# Substitutions in a nanobody against a Thermoprotei aminotransferase

The target is an aminotransferase class I/classII large domain-containing protein from Thermoprotei.

Target sequence: MRYIREVVEVYRQRRDVAVSALRKYVPEARFVTPSGSMFVFVDLARYVQDGESFARELLERHNVAVVPGSYFSDVYKAAVRVSFVTETPQRIEEGIKRIGQATGSK

Starting nanobody, numbered sequentially along the chain: QVQLQESGGGLVQAGGSLRLSCAAAGRTDSIYSMGWFRQAPGKEREFVGTMGWRGGSTYYADSVKGRFIISRDNAKNTVYLQMNSLKPEDTAVYYCAASDRYLLRPDTADYWGQGTQVTVSS

Predicted complex (target, then binder):
Amino acid sequence: MRYIREVVEVYRQRRDVAVSALRKYVPEARFVTPSGSMFVFVDLARYVQDGESFARELLERHNVAVVPGSYFSDVYKAAVRVSFVTETPQRIEEGIKRIGQATGSK
Amino acid sequence: QVQLQESGGGLVQAGGSLRLSCAAAGRTDSIYSMGWFRQAPGKEREFVGTMGWRGGSTYYADSVKGRFIISRDNAKNTVYLQMNSLKPEDTAVYYCAASDRYLLRPDTADYWGQGTQVTVSS
Repeated sequence: MRYIREVVEVYRQRRDVAVSALRKYVPEARFVTPSGSMFVFVDLARYVQDGESFARELLERHNVAVVPGSYFSDVYKAAVRVSFVTETPQRIEEGIKRIGQATGSK
Repeated sequence: QVQLQESGGGLVQAGGSLRLSCAAAGRTDSIYSMGWFRQAPGKEREFVGTMGWRGGSTYYADSVKGRFIISRDNAKNTVYLQMNSLKPEDTAVYYCAASDRYLLRPDTADYWGQGTQVTVSS
């Protein structure tokens, strides 16, 4: 019982870091705060035309790996999936900060 | 602040190729994306393709995908549009555009060139 509670608290902490970083660095992005999933879908329609091309830009120039939303459905064409559970809080925040940097200064 | 100058337009037969150039001058260090739009007579300006300035990633309209290739020369601050397998429906004025954001749309583009005419005869 204690072991399960500790795992849940780690997941919650990492989720909260990801949500906070999204609000800070990508303030016009839309997403639903996850309640138990290991990732968040981030709608970037206000920042990008296409999530697949942006995911390539992120990987090649910013060293951030995300999964294009279009891999899951055509309705997610301008979205990316961000994983946060397997990363340290610092790497989660740094990755999301780089997503914001990649969208430009406006 | 940023000036864009297109060149390379002209008359070409269907099936032919043209290469457009767009040179950027001024405060080009703020540019995040550059790309191409086109406008045929009596039609709305339409998206052709874009390139992310930092990463070089490209995205194309479905009507030109596989036929048009965007490339760049960072030393010259120049973006190119290689147009292959041209069709009469590609006839339009082609505009270069740039933005200080990754997103490039007619309403988000910060800078525009004057346009260059491309005419594809059948």

All structures and effects on binding described here are computational predictions, not measurements.

## Y102D and R105Q

The first variant combines Y102D and R105Q in CDR3, and predicted affinity falls sharply, leaving no reliable binding mode. In the starting design, Y102 lies against target V48, F54, E57 and T103, whereas R105 only grazes target A45. Losing the aromatic ring is the likelier cause, although the substitutions are not separated. The starting design remains the incumbent.

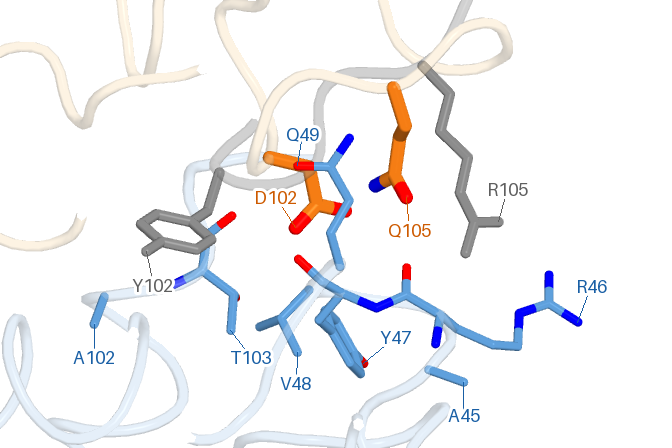
Y102D and R105Q near target A45, V48 and T103, with old side chains gray, new ones orange and target residues blue. Here and below, any dashes link polar atoms that lie close in one sampled model; the discussion ignores those that don't recur across predictions.

## G52R and R54Q

With G52R and R54Q in CDR2, computed binding goes up. G52 scarcely reaches the target's helical E57, but R52 rests against it and forms a salt bridge, despite the like charge of target R61 nearby. Q54 keeps the backbone hydrogen bond to R61 while removing a positive charge, and binder Y59 shifts its packing from target K77 to S53. Either substitution could be responsible, and both enter the new incumbent.

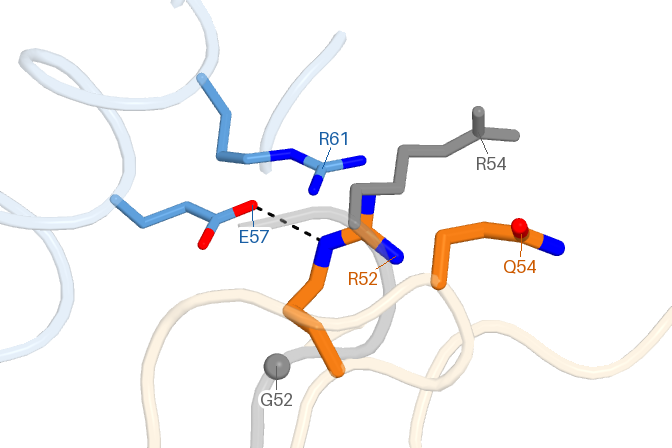
G52R and R54Q beside target E57 and R61.

## G55L and D100E

Pairing G55L in CDR2 with D100E in CDR3 is predicted to be severely damaging. The incumbent's G55 lightly touches target R61, and its D100 forms a salt bridge with target K106. Glutamate preserves the charge but lengthens the side chain, while leucine adds bulk and restricts the backbone. No dependable complex emerges to show which matters.

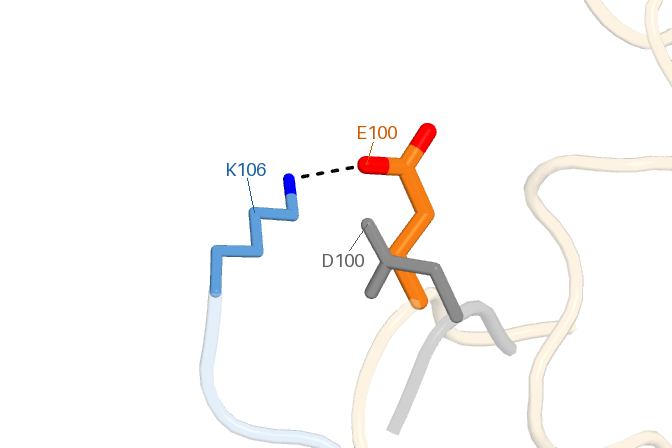
D100E beside target K106.

## G55L

G55L alone also lowers predicted affinity steeply, again without a credible pose. It suffices to explain the preceding loss, so D100E cannot be judged. In this version of CDR2, the loop may need glycine's flexibility or small size next to target R61.

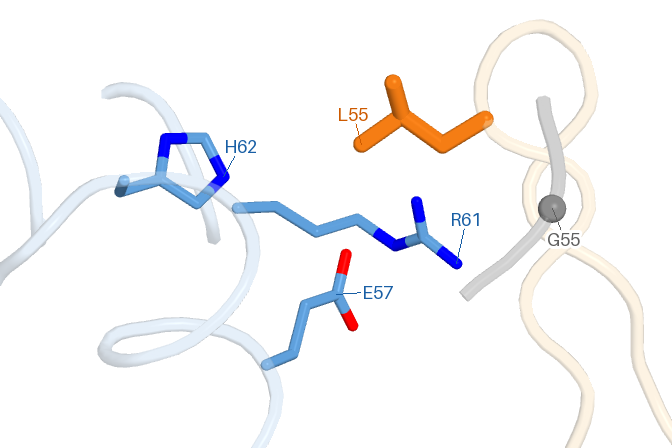
G55L near target E57, R61 and H62.

## W53R and G55L

When G55L is accompanied by W53R, also in CDR2, predicted affinity rises greatly. L55 now nestles among target R56, E57, E60 and R61, whose side-chain methylenes can offer leucine a nonpolar surface. Binder R52 exchanges its salt bridge with target E57 for one with D50, hydrogen-bonds to Q49 and moves clear of R61. Target E57 gains a hydrogen bond from binder Y32 and loses one from binder S57.

Neither tryptophan nor arginine at binder position 53 makes a stable target contact, yet W53R turns an unfavorable leucine variant into a favorable one. Its effect is presumably indirect, perhaps letting the loop settle differently. This variant becomes the incumbent.

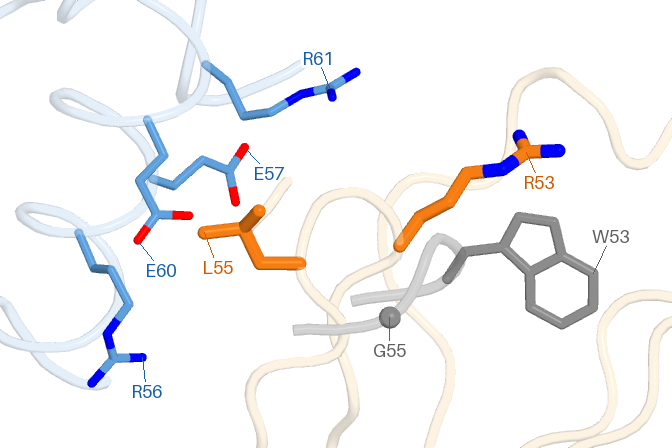
G55L and W53R with target R56, E57, E60 and R61.

## R101H and L103Y

Introducing R101H and L103Y into CDR3 sends computed binding far down, and the placement becomes uncertain. R101 only brushes target T103 and G104. L103, by contrast, lies along the target's Y47, V48 and Q49 loop and pairs its backbone with Y47. A bulkier tyrosine may disturb that fit, though histidine could also contribute.

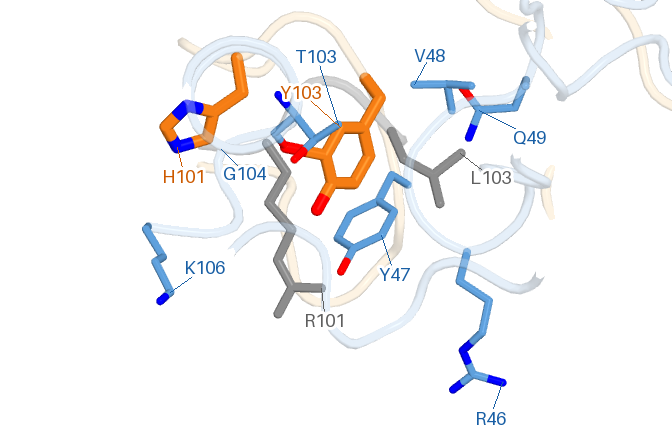
R101H and L103Y with target Y47, V48, Q49, T103 and G104.

## Y59W and Y102L

The combination of Y59W in CDR2 and Y102L in CDR3 is predicted to be highly damaging, with no convincing complex. Y59 normally leans on target Q49 and D50 and hydrogen-bonds to K77. Y102 fills the space by target V48, F54, E57 and T103 and hydrogen-bonds to the F54 backbone. Both replacements are hydrophobic, but neither reproduces tyrosine's shape or hydroxyl.

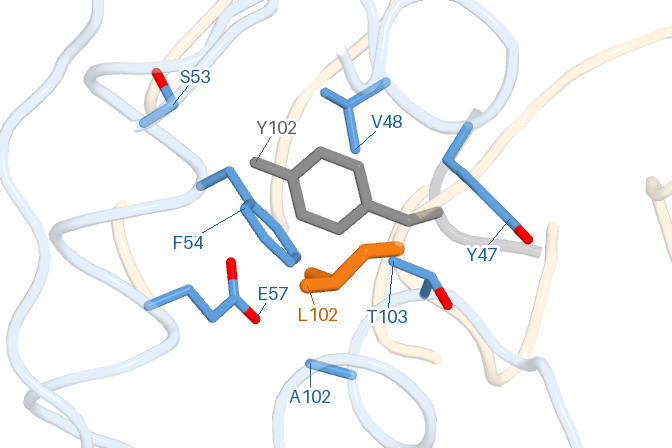
Y102L among target V48, F54, E57 and T103.

## Y59F and Y102Q

For Y59F with Y102Q, predicted affinity falls drastically and no pose is well supported. Phenylalanine keeps the ring but lacks the hydroxyl to bond with target K77, while glutamine offers hydrogen bonding without a ring to cover target V48 and F54. Their individual costs are unresolved here.

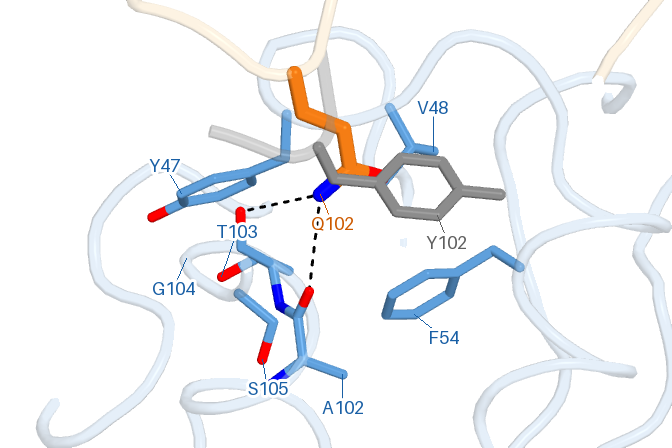
Y102Q near target V48, F54 and T103.

## D100R

D100R in CDR3 brings computed binding down substantially. The incumbent's D100 hydrogen-bonds with target S105, including between backbones, whereas R100 merely skims G104. Binder Q54 also loses its packing against target E57. A long, positive side chain may sit poorly this close to target K106, pulling the backbones apart.

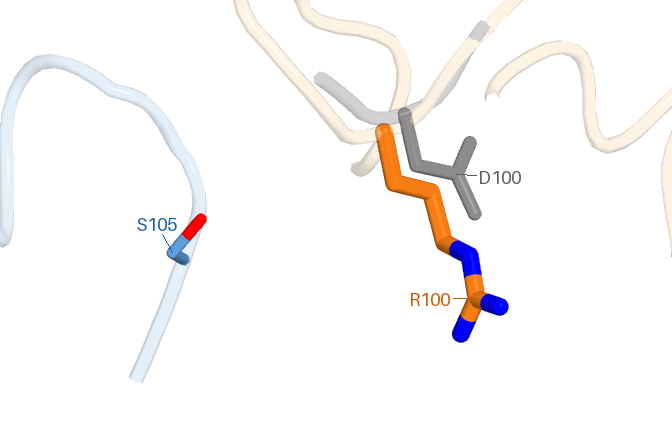
D100R beside target S105.

## Y102E

Y102E on its own is predicted to be very damaging, and the nanobody no longer docks reliably. Glutamate removes the ring that covers target V48 and F54 and would bring a negative charge near target E57. Backbone pairing with target T103, possible in principle for either residue, appears insufficient without a suitable side chain.

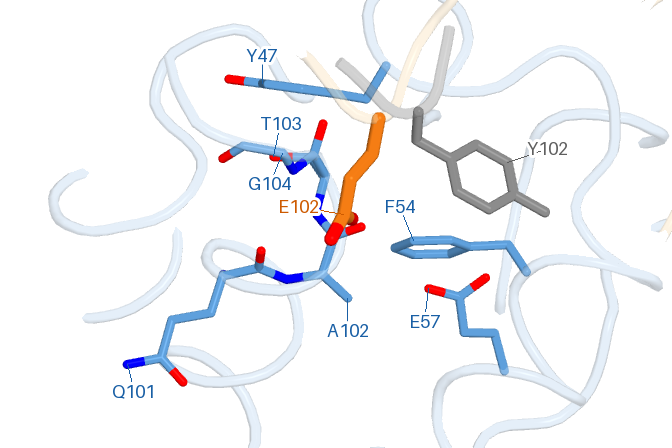
Y102E near target F54, E57 and T103.

## L55I and Y59D

Predicted affinity drops heavily with L55I and Y59D, both in CDR2, and no trustworthy pose remains. Isoleucine branches closer to the backbone than leucine and may fit less well between target R56, E57, E60 and R61. Aspartate replaces the ring lying on target D50 with a like charge. Either could account for the loss.

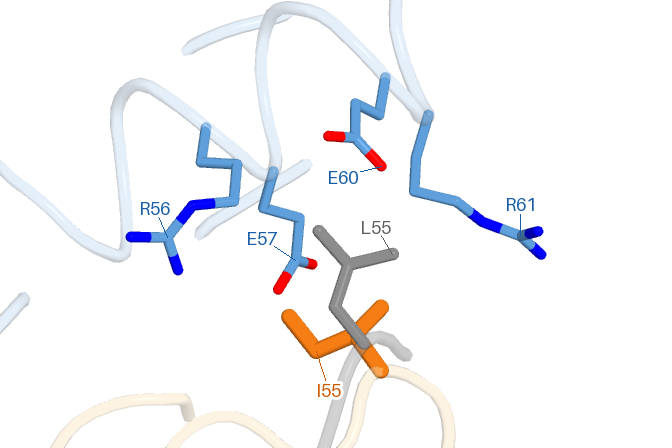
L55I among target R56, E57, E60 and R61.

## Y59H

With Y59H alone, computed binding goes down sharply and the interface is unresolved. Histidine is aromatic and polar, but probably too short to lie across target Q49 and D50 while also reaching K77, as tyrosine does.

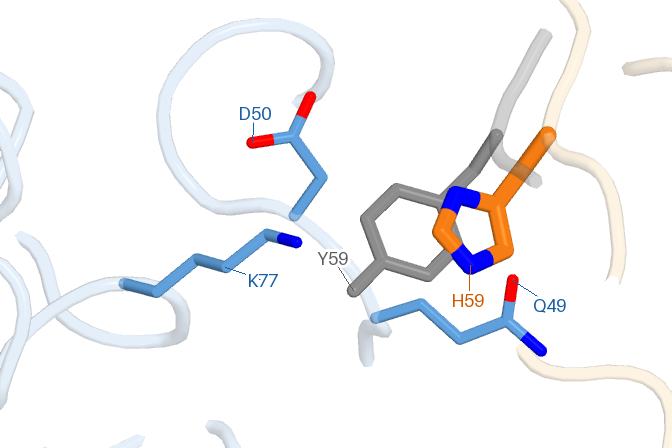
Y59H beside target Q49, D50 and K77.

## R52E

The charge reversal R52E is predicted to be strongly damaging, yielding no consistent binding mode. R52 hydrogen-bonds to target Q49 and pairs with D50. Glutamate cannot make that salt bridge and would probably be repelled by D50 and by target E57.

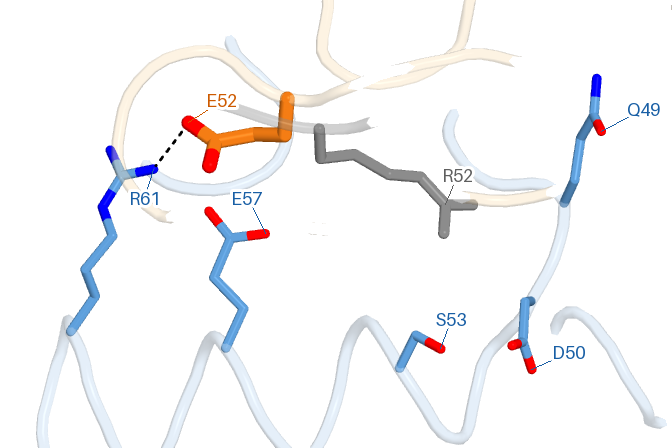
R52E near target Q49, D50 and E57.

## Y59K and R101E

Together, Y59K and R101E produce a large fall in predicted affinity, with no secure placement. Lysine might complement target D50, but it lacks the ring and would approach the positive K77. R101E reverses a charge that has only slight contact with target T103 and G104, and its share is unknown.

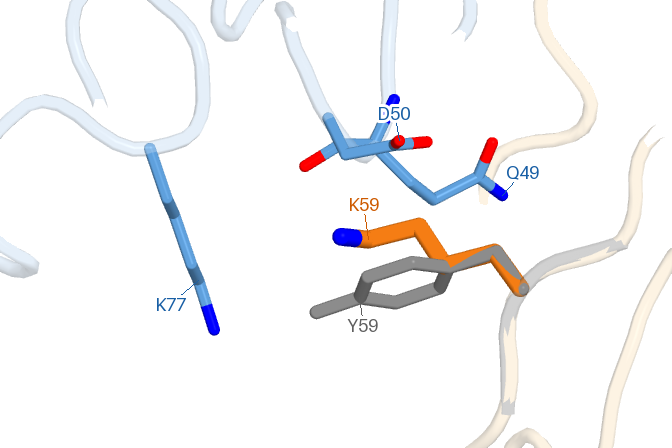
Y59K near target Q49, D50 and K77.

## Y102Q

Tested singly, Y102Q takes computed binding far down, without a settled pose. The earlier variant containing it therefore says little about Y59F. Because neutral glutamine fares poorly just as glutamate does, the missing tyrosine packing against target V48 and F54 seems a better explanation than charge alone.

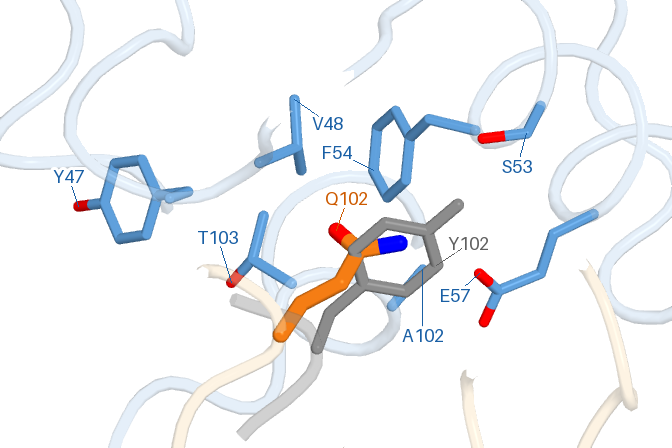
Y102Q among target V48, F54, E57 and T103.

## Y102N and L103Y

Y102N with L103Y is predicted to be deeply damaging, and the complex is poorly defined. These neighbors normally pair their backbones with target T103 and Y47, respectively, and both touch V48. A tyrosine one position along evidently does not make up for a small amide at 102, and may itself crowd the target loop.

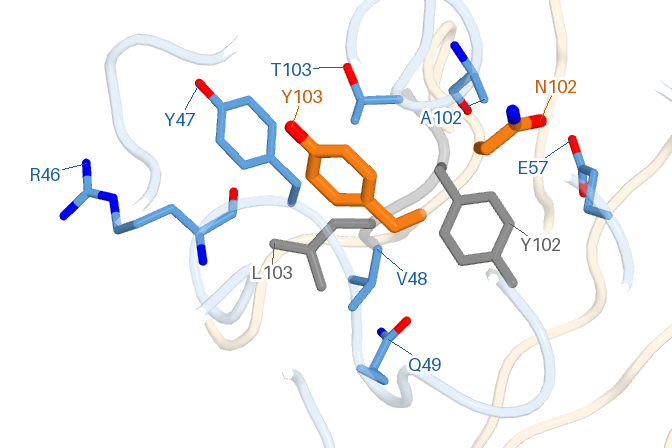
Y102N and L103Y near target Y47, V48 and T103.

## Q54N

Predicted affinity rises with Q54N in CDR2. Q54 lies against target E57 and R61 and hydrogen-bonds to R61. Asparagine, one methylene shorter, retains that packing, bonds to R61 through a backbone contact and adds a hydrogen bond to E57. The shorter amide seems better placed between these opposite charges, and the variant becomes the incumbent.

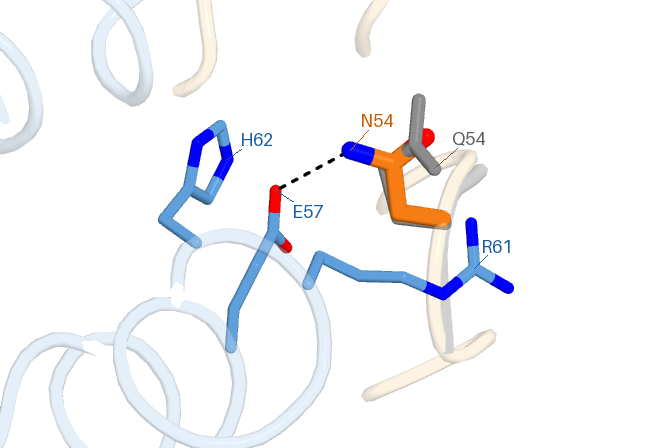
Q54N beside target E57 and R61.

## T50F and N54T

Combining T50F and N54T in CDR2 lowers computed binding drastically, leaving no credible arrangement. T50 makes only glancing contact with target Q49, and a phenyl ring may not fit there. Threonine lacks the amide with which N54 can engage target E57. The two effects cannot be separated.

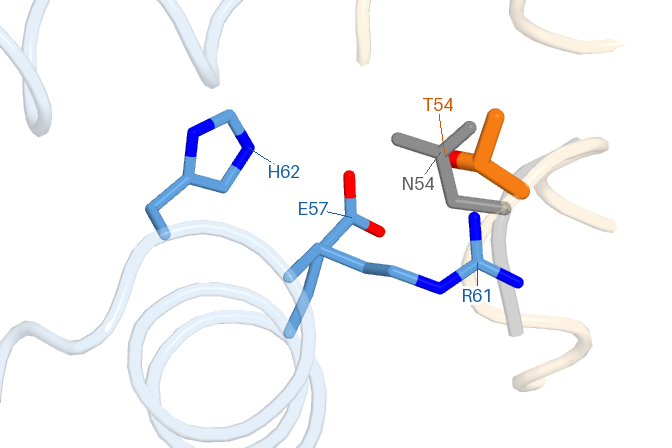
N54T near target E57, R61 and H62.

## S30A and Y59R

With S30A in CDR1 and Y59R in CDR2, predicted affinity falls steeply and the pose is uncertain. S30 has a backbone hydrogen bond to target S105, which alanine might preserve. Suspicion rests more on arginine, which removes the ring from target Q49 and D50 and would put a positive charge near K77, but this is not isolated.

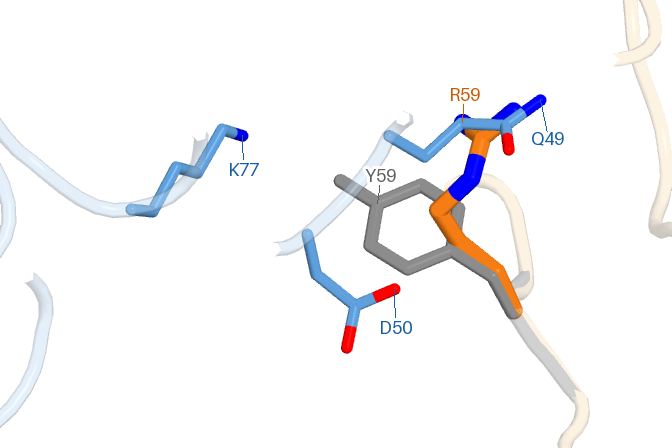
Y59R near target Q49, D50 and K77.

## What the target favors

The best design overall carries G52R, W53R, R54N and G55L. Its interface is modelled with confidence, and its predicted binding is far stronger than that of the starting nanobody.

Final sequence: QVQLQESGGGLVQAGGSLRLSCAAAGRTDSIYSMGWFRQAPGKEREFVGTMRRNLGSTYYADSVKGRFIISRDNAKNTVYLQMNSLKPEDTAVYYCAASDRYLLRPDTADYWGQGTQVTVSS

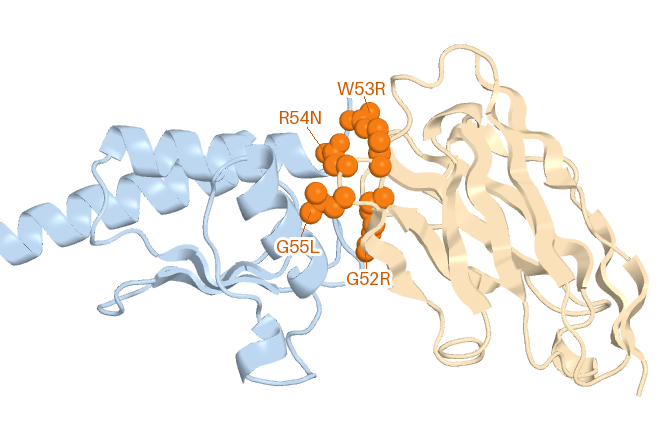
The final complex, with the target pale blue, the binder pale orange and side chains that differ from the start as orange spheres.

The predictions favor tyrosine at binder position 102, against target V48 and F54, and at 59, across Q49 and D50 and within reach of K77. Every variant replacing either fares much worse, although only Y102E, Y102Q and Y59H are tested alone. Binder L103 and L104 hold the target loop around Y47 and Q49, while S30, Y32 and D100 engage the stretch from A102 to S105.

In CDR2, the favored side chains are a positive arginine at 52 for target D50, a short amide at 54 between target E57 and R61, and leucine at 55 against the same helix, provided W53R accompanies it. The predictions argue against an acid at binder position 52, arginine at 100, leucine at 55 alongside W53, and giving up either anchoring tyrosine.